Designing a nanobody against a DnaA C-terminal domain-containing protein

The target is the chromosomal replication initiator DnaA C-terminal domain-containing protein, and its sequence here may represent just one domain: MTINVSKHYETHKKKLNQNHFIYKVKKAFYLLTSQEERLYEVGFSEGFLYAANLLQRQPIKDSNVKKIVGYNIRRAKPSEVQAVINKVCIHFEVHKEVLMSKSRAEEILRARNVVHNLLVEKFNISLSEIGRYFGQDHTTVLNSIQMKKDERRFWSPDQSLWQEYEQIKKTIS

The starting nanobody, numbered sequentially along its chain rather than by an antibody scheme, is: QVQLVESGGGLVQAGGSLRLSCAASGFTFSTYVMAWYRQAPGKEREWVAAISGRRRRPKYADSVKGRFTISRDNAKNTVYLQMNSLKPEDTAVYYCYVLTDTEYWGQGTQVTVSA

This is the structural model for those sequences.
């Protein structure tokens, strides 16, 4: 019997869309970084292969677990979130109270866009929790994430923000 | 190593003016954002004003806009807060602040505005 893990993974994703739990997972899944999405897929594949091996009495290899070890999947500490905010504030010369305000000045929106995306990329933290740091609704954070994904405005390929983003990201452990 | 020393606090009548100074040392003053915070008795510390280093752009909390002016003298490593049209609600300990590798706070200077 040939096991097609990729086919079963696609079926699993369809089932996630069909349940109320899928609404919440789909929202979180849509916002996953490429690394987090790969972690989810590896976890599914390992669980599926484990069940198949139990039925056929075959052990599961630890090599797939090793591929996950390099990712930062732990829950972020408040101090780690604050460290990211501080690094963005220093880079853009923006005071943290202004960064967290309702200001719509372009330099502030630009910096806020960077901190939203860094927090989502680096930490297992919800959009609502990020929004609470900024006194913002989660949809404001979502708009920042979508703007980067869609390469719009500040994230256009001809803008320097990608280089600045990668610079700041390198300073974050 | 980083030190922030506030001065210029005191007692003033409502409607009066006062200028606070903060002498800074131990870091490259001209490139960092400097800020003022205040804490009234029984209240949380709140942000008042900030000024960027190179461009000297001031920003203010809504409660002080139009009455307070933040400025800096990069040659003297000093940040100022000019407080005009003072109200009893402005009574607080005022703290100088900078974020470098970590947050640094001054010891504070008391401002008391009598009715």

All the structures and outcomes that follow are computed, and none has been measured in an experiment.

1. In the binder's CDR1, Thr31 grazes the target's Glu93, and in CDR3, Glu103 forms a salt bridge with the target's Lys96. Would T31V+E103D tighten or loosen the predicted grip? It tightens it, and this variant becomes the running best. Val31 still only grazes Glu93, Asp103 keeps the bridge, and the binder's Arg54 now rests against Glu93. A shorter acid may hold Lys96 with less flexibility, but neither replacement can be credited alone.

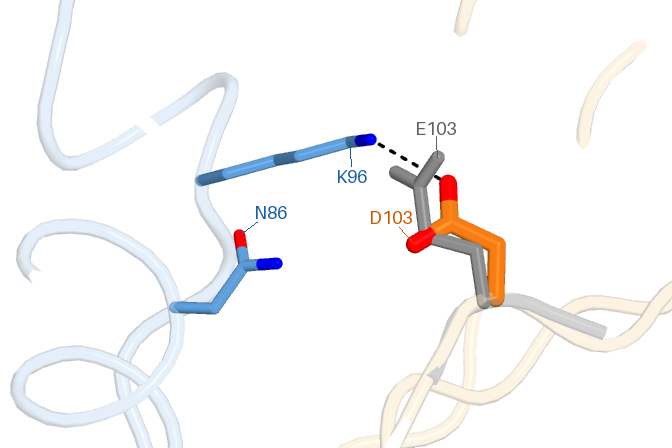
E103D near the target's Asn86 and Lys96, with the old side chain gray, the new one orange and target residues blue. Dashes in these pictures mark polar contacts in a single prediction; the text counts only contacts that most of the models share.

2. Arg57, in the binder's CDR2, forms a salt bridge with the target's Glu107. Is R57G a favourable change? No, it is predicted to be unfavourable, and the running best stands. Gly57 makes no lasting contact with the target. Losing a side chain that reaches Glu107 probably matters, and glycine may also make the loop more flexible.

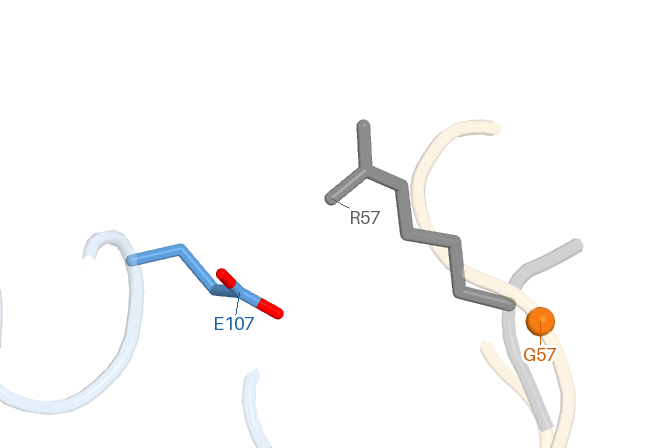
R57G beside the target's Glu107.

3. In the binder's CDR3, Thr100 brushes the target's Ile90 while Asp103 pairs with Lys96. True or false: would T100P+D103E cost some binding? True, a great deal of predicted binding is lost, and the pair is dropped. The binder shifts, neither new residue keeps a stable contact, and its Arg57 and Tyr97 lose their bonds to Glu107 and Lys96. Glu103 worked in the starting design, so suspicion falls on proline constraining the loop, though that replacement is not tested alone.

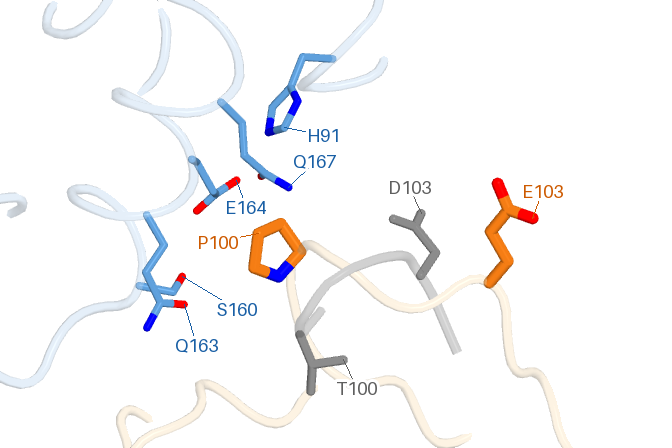
D103E and T100P, with the old binder laid onto the new pose, and the target's His91, Ser160, Gln163, Glu164 and Gln167.

4. Return to the binder's Arg57 and its bridge to the target's Glu107. Would R57K tighten or loosen the grip? Neither, the model suggests, so arginine stays. Lys57 makes the same salt bridge. Both side chains are long and positively charged, and arginine's particular head group appears unnecessary.

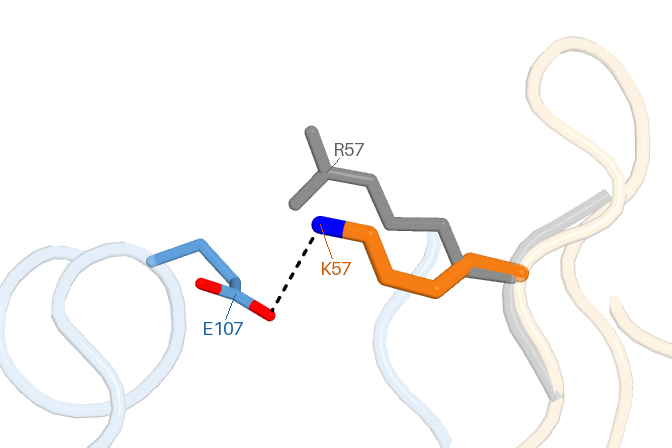
R57K beside the target's Glu107.

5. The binder's Tyr32, in CDR1, lies against the target's Ile90, and Leu99, in CDR3, lies against Asn86 and Ile90. Is Y32R+L99H favourable? No, the prediction is strongly unfavourable, and neither replacement is kept. Arg32 and His99 touch the same residues as before, so the contacts alone do not explain the drop. More polar side chains may be poor company for the hydrophobic Ile90, but we cannot divide the blame.

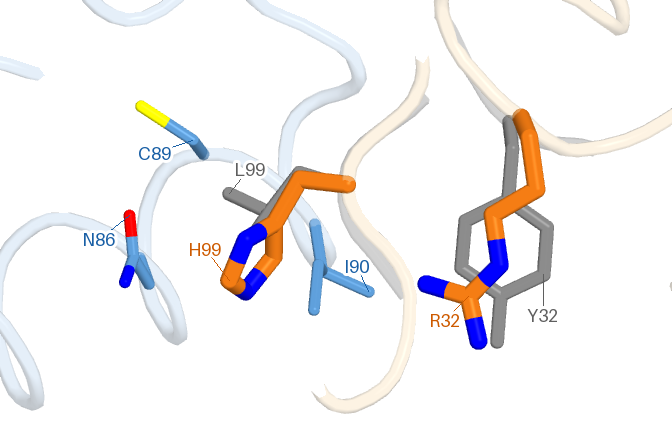
L99H and Y32R with the target's Asn86, Cys89 and Ile90.

6. The binder's Val31 skims the target's Glu93, and Asp103 supplies the negative charge opposite Lys96. True or false: would V31I+D103F cost binding? True, the predicted loss is large, and the running best is unchanged. The model can no longer place the binder reliably. Phenylalanine cannot form a salt bridge, which is a plausible cause, although the larger Ile31 may contribute too.

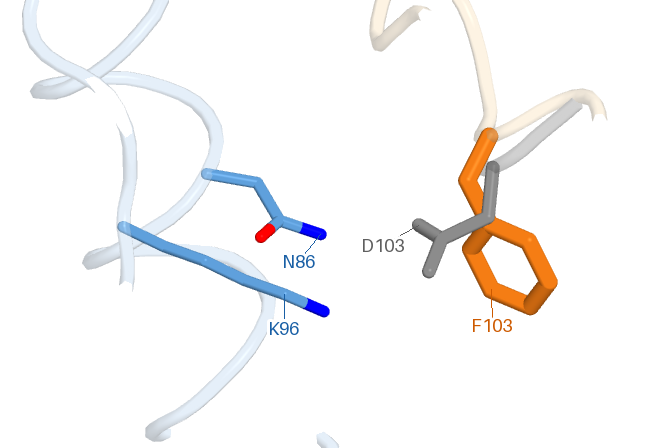
D103F near the target's Asn86 and Lys96.

7. Ser52, in the binder's CDR2, has only a glancing contact with the target's Glu93. Would S52R tighten or loosen the grip? It loosens the predicted grip greatly, so serine stays. No dependable binding arrangement emerges, leaving no new contacts to inspect. A positive charge near a glutamate sounds attractive, but so long a side chain may not fit without disturbing its neighbours.

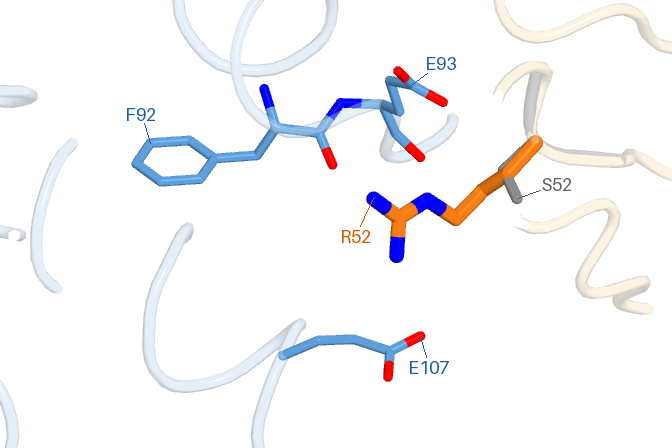
S52R, with the variant laid onto the earlier design's pose, near the target's Phe92, Glu93 and Glu107.

8. The binder's Ala35, at the end of CDR1, lightly touches the target's His95, and the backbone of Gly53, in CDR2, forms a hydrogen bond with Glu93. Is A35H+G53H favourable? No, it is computed to be highly unfavourable and is set aside. The binder's position becomes uncertain. Both replacements put a ring where there was little or no side chain, so crowding at either site could be responsible.

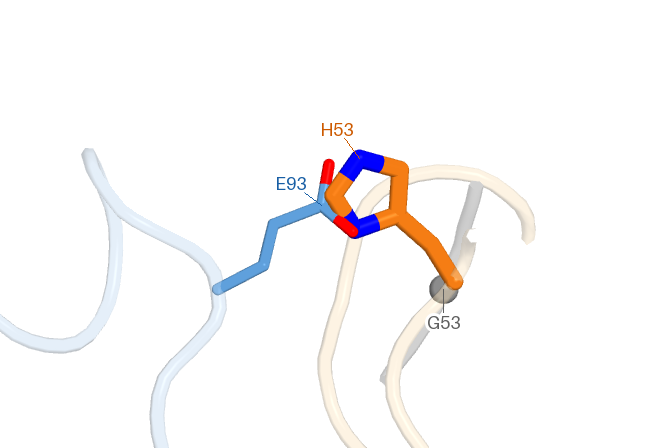
G53H, with the variant laid onto the earlier design's pose, beside the target's Glu93.

9. Lys59, in the binder's CDR2, rests on the target's Val98 and forms a salt bridge with Glu107. True or false: would K59W cost binding? False, predicted binding improves greatly, and this variant becomes the running best. Trp59 gives up the bridge but lies across Val94, His95 and Val98. Its broad ring probably buries this largely nonpolar patch better than a slender lysine can, while the binder's Arg57 still attends to Glu107.

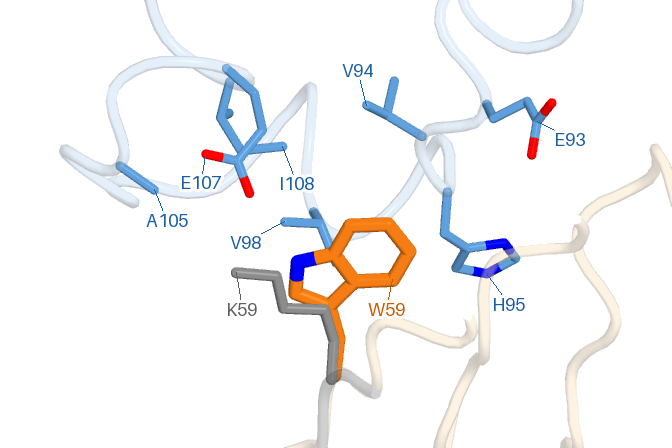
K59W among the target's Glu93, Val94, His95, Val98, Ala105, Glu107 and Ile108.

10. The binder's Arg54, in CDR2, holds the target's Glu93 by a salt bridge, a backbone hydrogen bond and close packing, while Leu99 covers Asn86 and Ile90. Would R54D+L99R tighten or loosen the grip? The modelled grip loosens sharply, and both replacements are discarded. Asp54 scarcely meets Glu93, and Arg99 keeps Asn86 but leaves Ile90. Hydrogen bonds from the binder's Tyr37 to Glu97, Gly53 to Glu93 and Tyr97 to Lys96 also disappear. Repulsion between the acids and the lost hydrophobic contact are both credible causes.

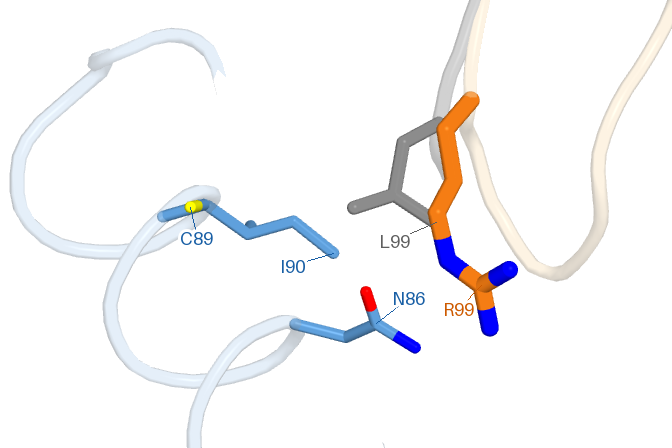
L99R with the target's Asn86, Cys89 and Ile90.

11. Ala50, in the binder's CDR2, sits against the target's His95. Is the modest enlargement A50V favourable? No, it is predicted to be very unfavourable, and alanine stays. The model finds no trustworthy placement for this variant. His95 is already surrounded by binder side chains, so valine's extra methyl groups probably have nowhere to go.

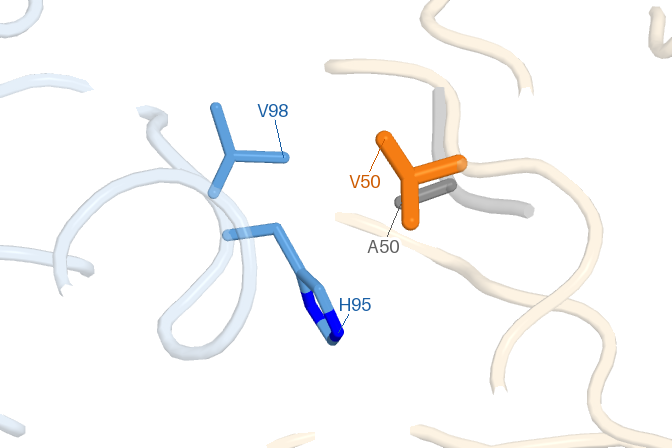
A50V near the target's His95 and Val98.

12. The binder's Trp59 spans the target's Val94, His95 and Val98. True or false: would W59L cost binding? True, the expected loss is large, so tryptophan remains. With Leu59, how the binder docks is left in doubt. Hydrophobicity alone seems insufficient: a short, branched leucine may offer neither tryptophan's broad face nor the reach and charge of the original lysine.

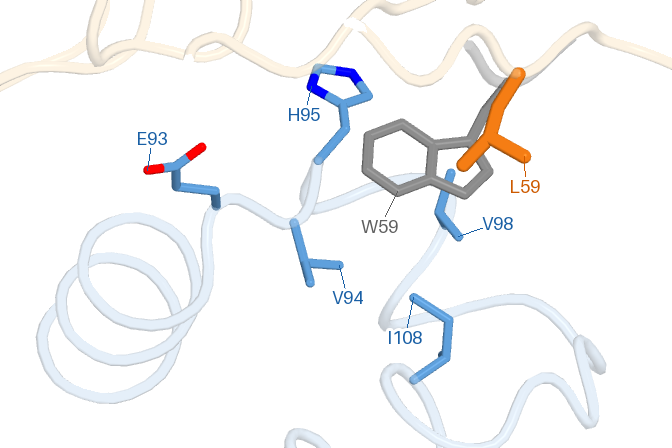
W59L among the target's Glu93, Val94, His95, Val98 and Ile108.

13. Val33, in the binder's CDR1, nestles against the target's Glu93, Val94 and His95, and Arg54 pairs with Glu93. Would V33H+R54H tighten or loosen the grip? It loosens the predicted grip severely, and the running best holds. The model cannot settle on a convincing complex. His33 may be too bulky for its niche, and the shorter, mostly uncharged His54 may be a poor partner for Glu93. Either could account for the result.

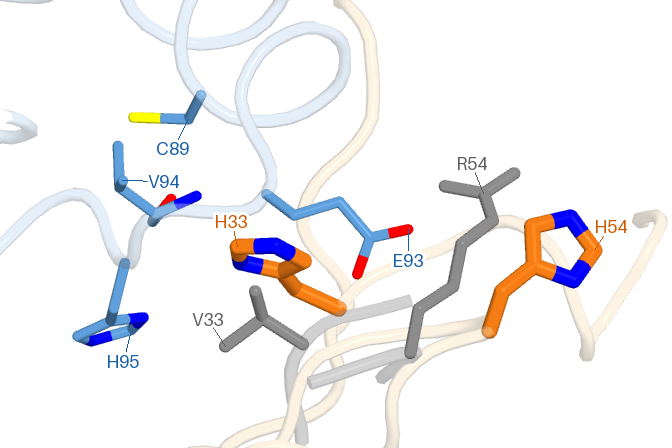
V33H and R54H with the target's Cys89, Glu93, Val94 and His95.

14. Consider again the binder's Ser52, at the fringe of the target's Glu93. Is S52A favourable? It is predicted to be neutral, and serine is retained. Ala52 makes the same faint contact, and the binder's Arg55 gains a hydrogen bond to the backbone of Glu93 without an evident benefit. The serine hydroxyl seems dispensable as long as the residue stays small.

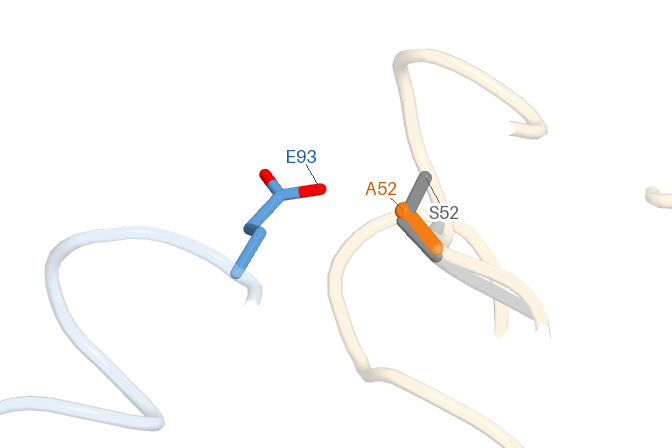
S52A beside the target's Glu93.

15. The binder's Val33 fits against the target's Glu93, Val94 and His95. True or false: would V33P cost binding? True, much predicted binding is lost, and valine stays. Pro33 touches the same residues, and the binder's Ala35 moves closer to His95. However, Tyr37 loses its hydrogen bond to Glu97, and Gly53 and Arg54 lose their backbone bonds to Glu93. Proline's rigid ring and missing amide hydrogen probably distort the surrounding binder surface.

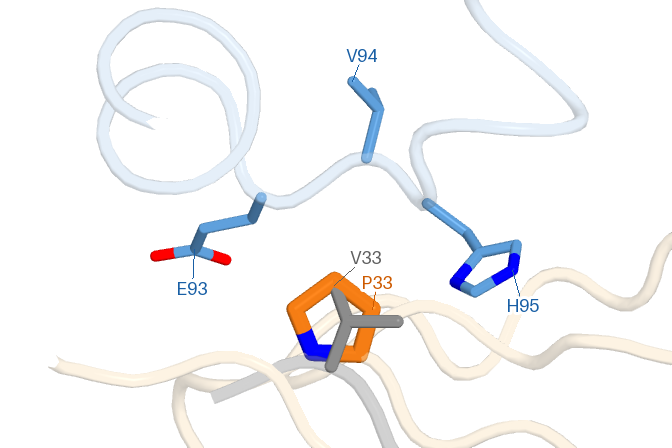
V33P against the target's Glu93, Val94 and His95.

16. The binder's Ala50 supports the target's His95, and Ser52 just reaches Glu93. Would A50G+S52R tighten or loosen the grip? It loosens it considerably in the prediction, so the pair is not kept. This time Arg52 finds partners, bonding to the backbone of Glu93 and lying against Glu107 in a salt bridge. Yet Gly50 loses hold of His95, and the binder's Gly53 loses its bond to Glu93. The new contacts apparently fail to repay those losses, and since S52R also fared badly alone, we cannot simply blame glycine.

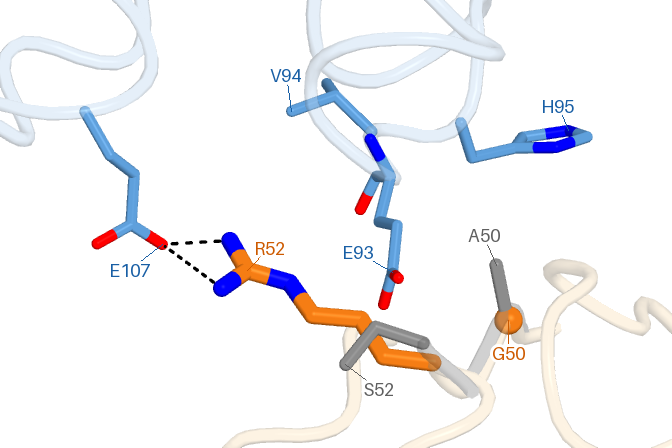
S52R and A50G with the target's Glu93, Val94, His95 and Glu107.

17. In the running best, the binder's Tyr32 only brushes the target's Ile90. Is Y32H favourable? The prediction finds it neither helpful nor harmful, and tyrosine stays. His32 has no persistent contact with the target, which suggests that the light touch on Ile90 contributes little in this design.

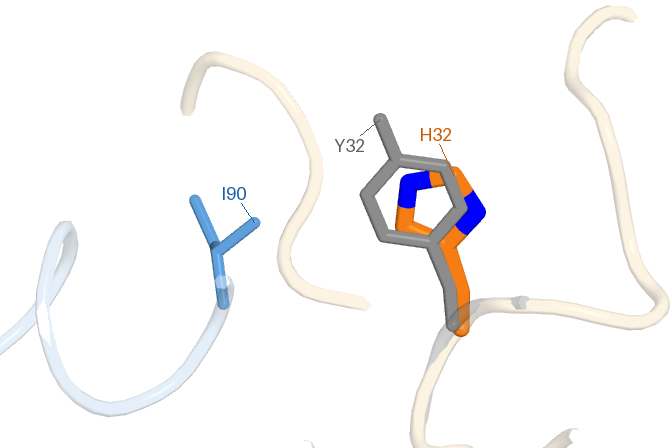
Y32H near the target's Ile90.

18. The binder's Arg57 lies along the target's Glu107 and forms a salt bridge with it. True or false: would R57Q cost binding? False, predicted binding is about the same, and the running best stands. Gln57 makes only slight contact with Glu107, so the bridge appears dispensable here. Glutamine may preserve the loop's shape better than glycine did, or Trp59, absent from that earlier variant, may make this contact less important.

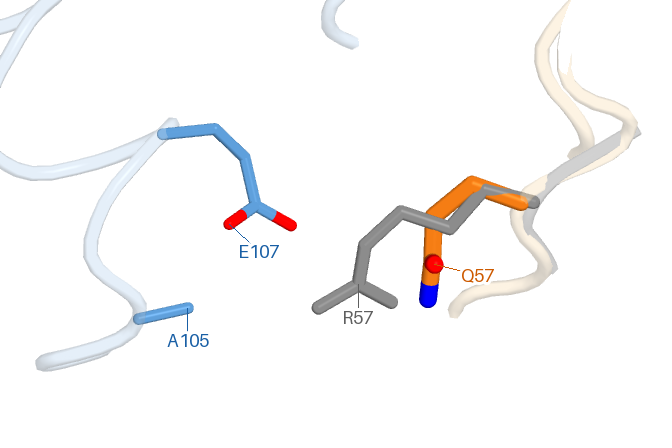
R57Q near the target's Ala105 and Glu107.

The best design overall is variant 9, which carries T31V+K59W+E103D. It is predicted to bind far better than the starting nanobody, and its interface is modelled with confidence. Its sequence is: QVQLVESGGGLVQAGGSLRLSCAASGFTFSVYVMAWYRQAPGKEREWVAAISGRRRRPWYADSVKGRFTISRDNAKNTVYLQMNSLKPEDTAVYYCYVLTDTDYWGQGTQVTVSA

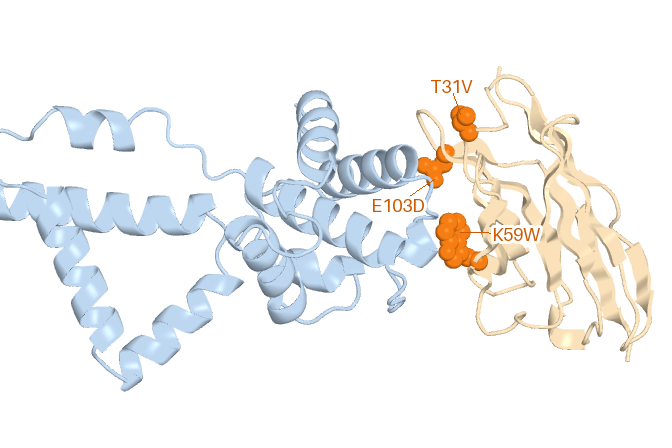
The whole final complex, with the target pale blue, the binder pale orange and the side chains that differ from the start as orange spheres.

What, then, does this target want? The predictions favour a close fit around its stretch from Glu93 to Val98, centred on His95. The binder's framework residues Tyr37 and Trp47 form hydrogen bonds with His95, and Tyr97 rests against it while bonding to Lys96, though none of these was varied. The clearest gain comes from a broad aromatic side chain, tryptophan, at binder position 59, covering Val94, His95 and Val98. Beside it, the predictions favour compact residues: valine at 33, alanine at 50, and serine or alanine at 52.

Around that centre, the favoured binder has arginine at 54 for the target's Glu93, an acid at 103 for Lys96, leucine at 99 for Asn86 and Ile90, and glycine at 53, although the evidence for these comes from paired replacements. Position 57 accepts arginine, lysine or glutamine opposite Glu107, and position 32 accepts histidine as well as tyrosine.

The predictions weigh against added bulk at binder positions 50 and 52, proline at 33, glycine at 57 and leucine at 59. Less directly, they discourage proline at 100, histidine at 35 or 53, a polar residue at 99, and removing the charges that face Glu93 and Lys96. Here, a well-fitted shape appears to count for more than an extra salt bridge.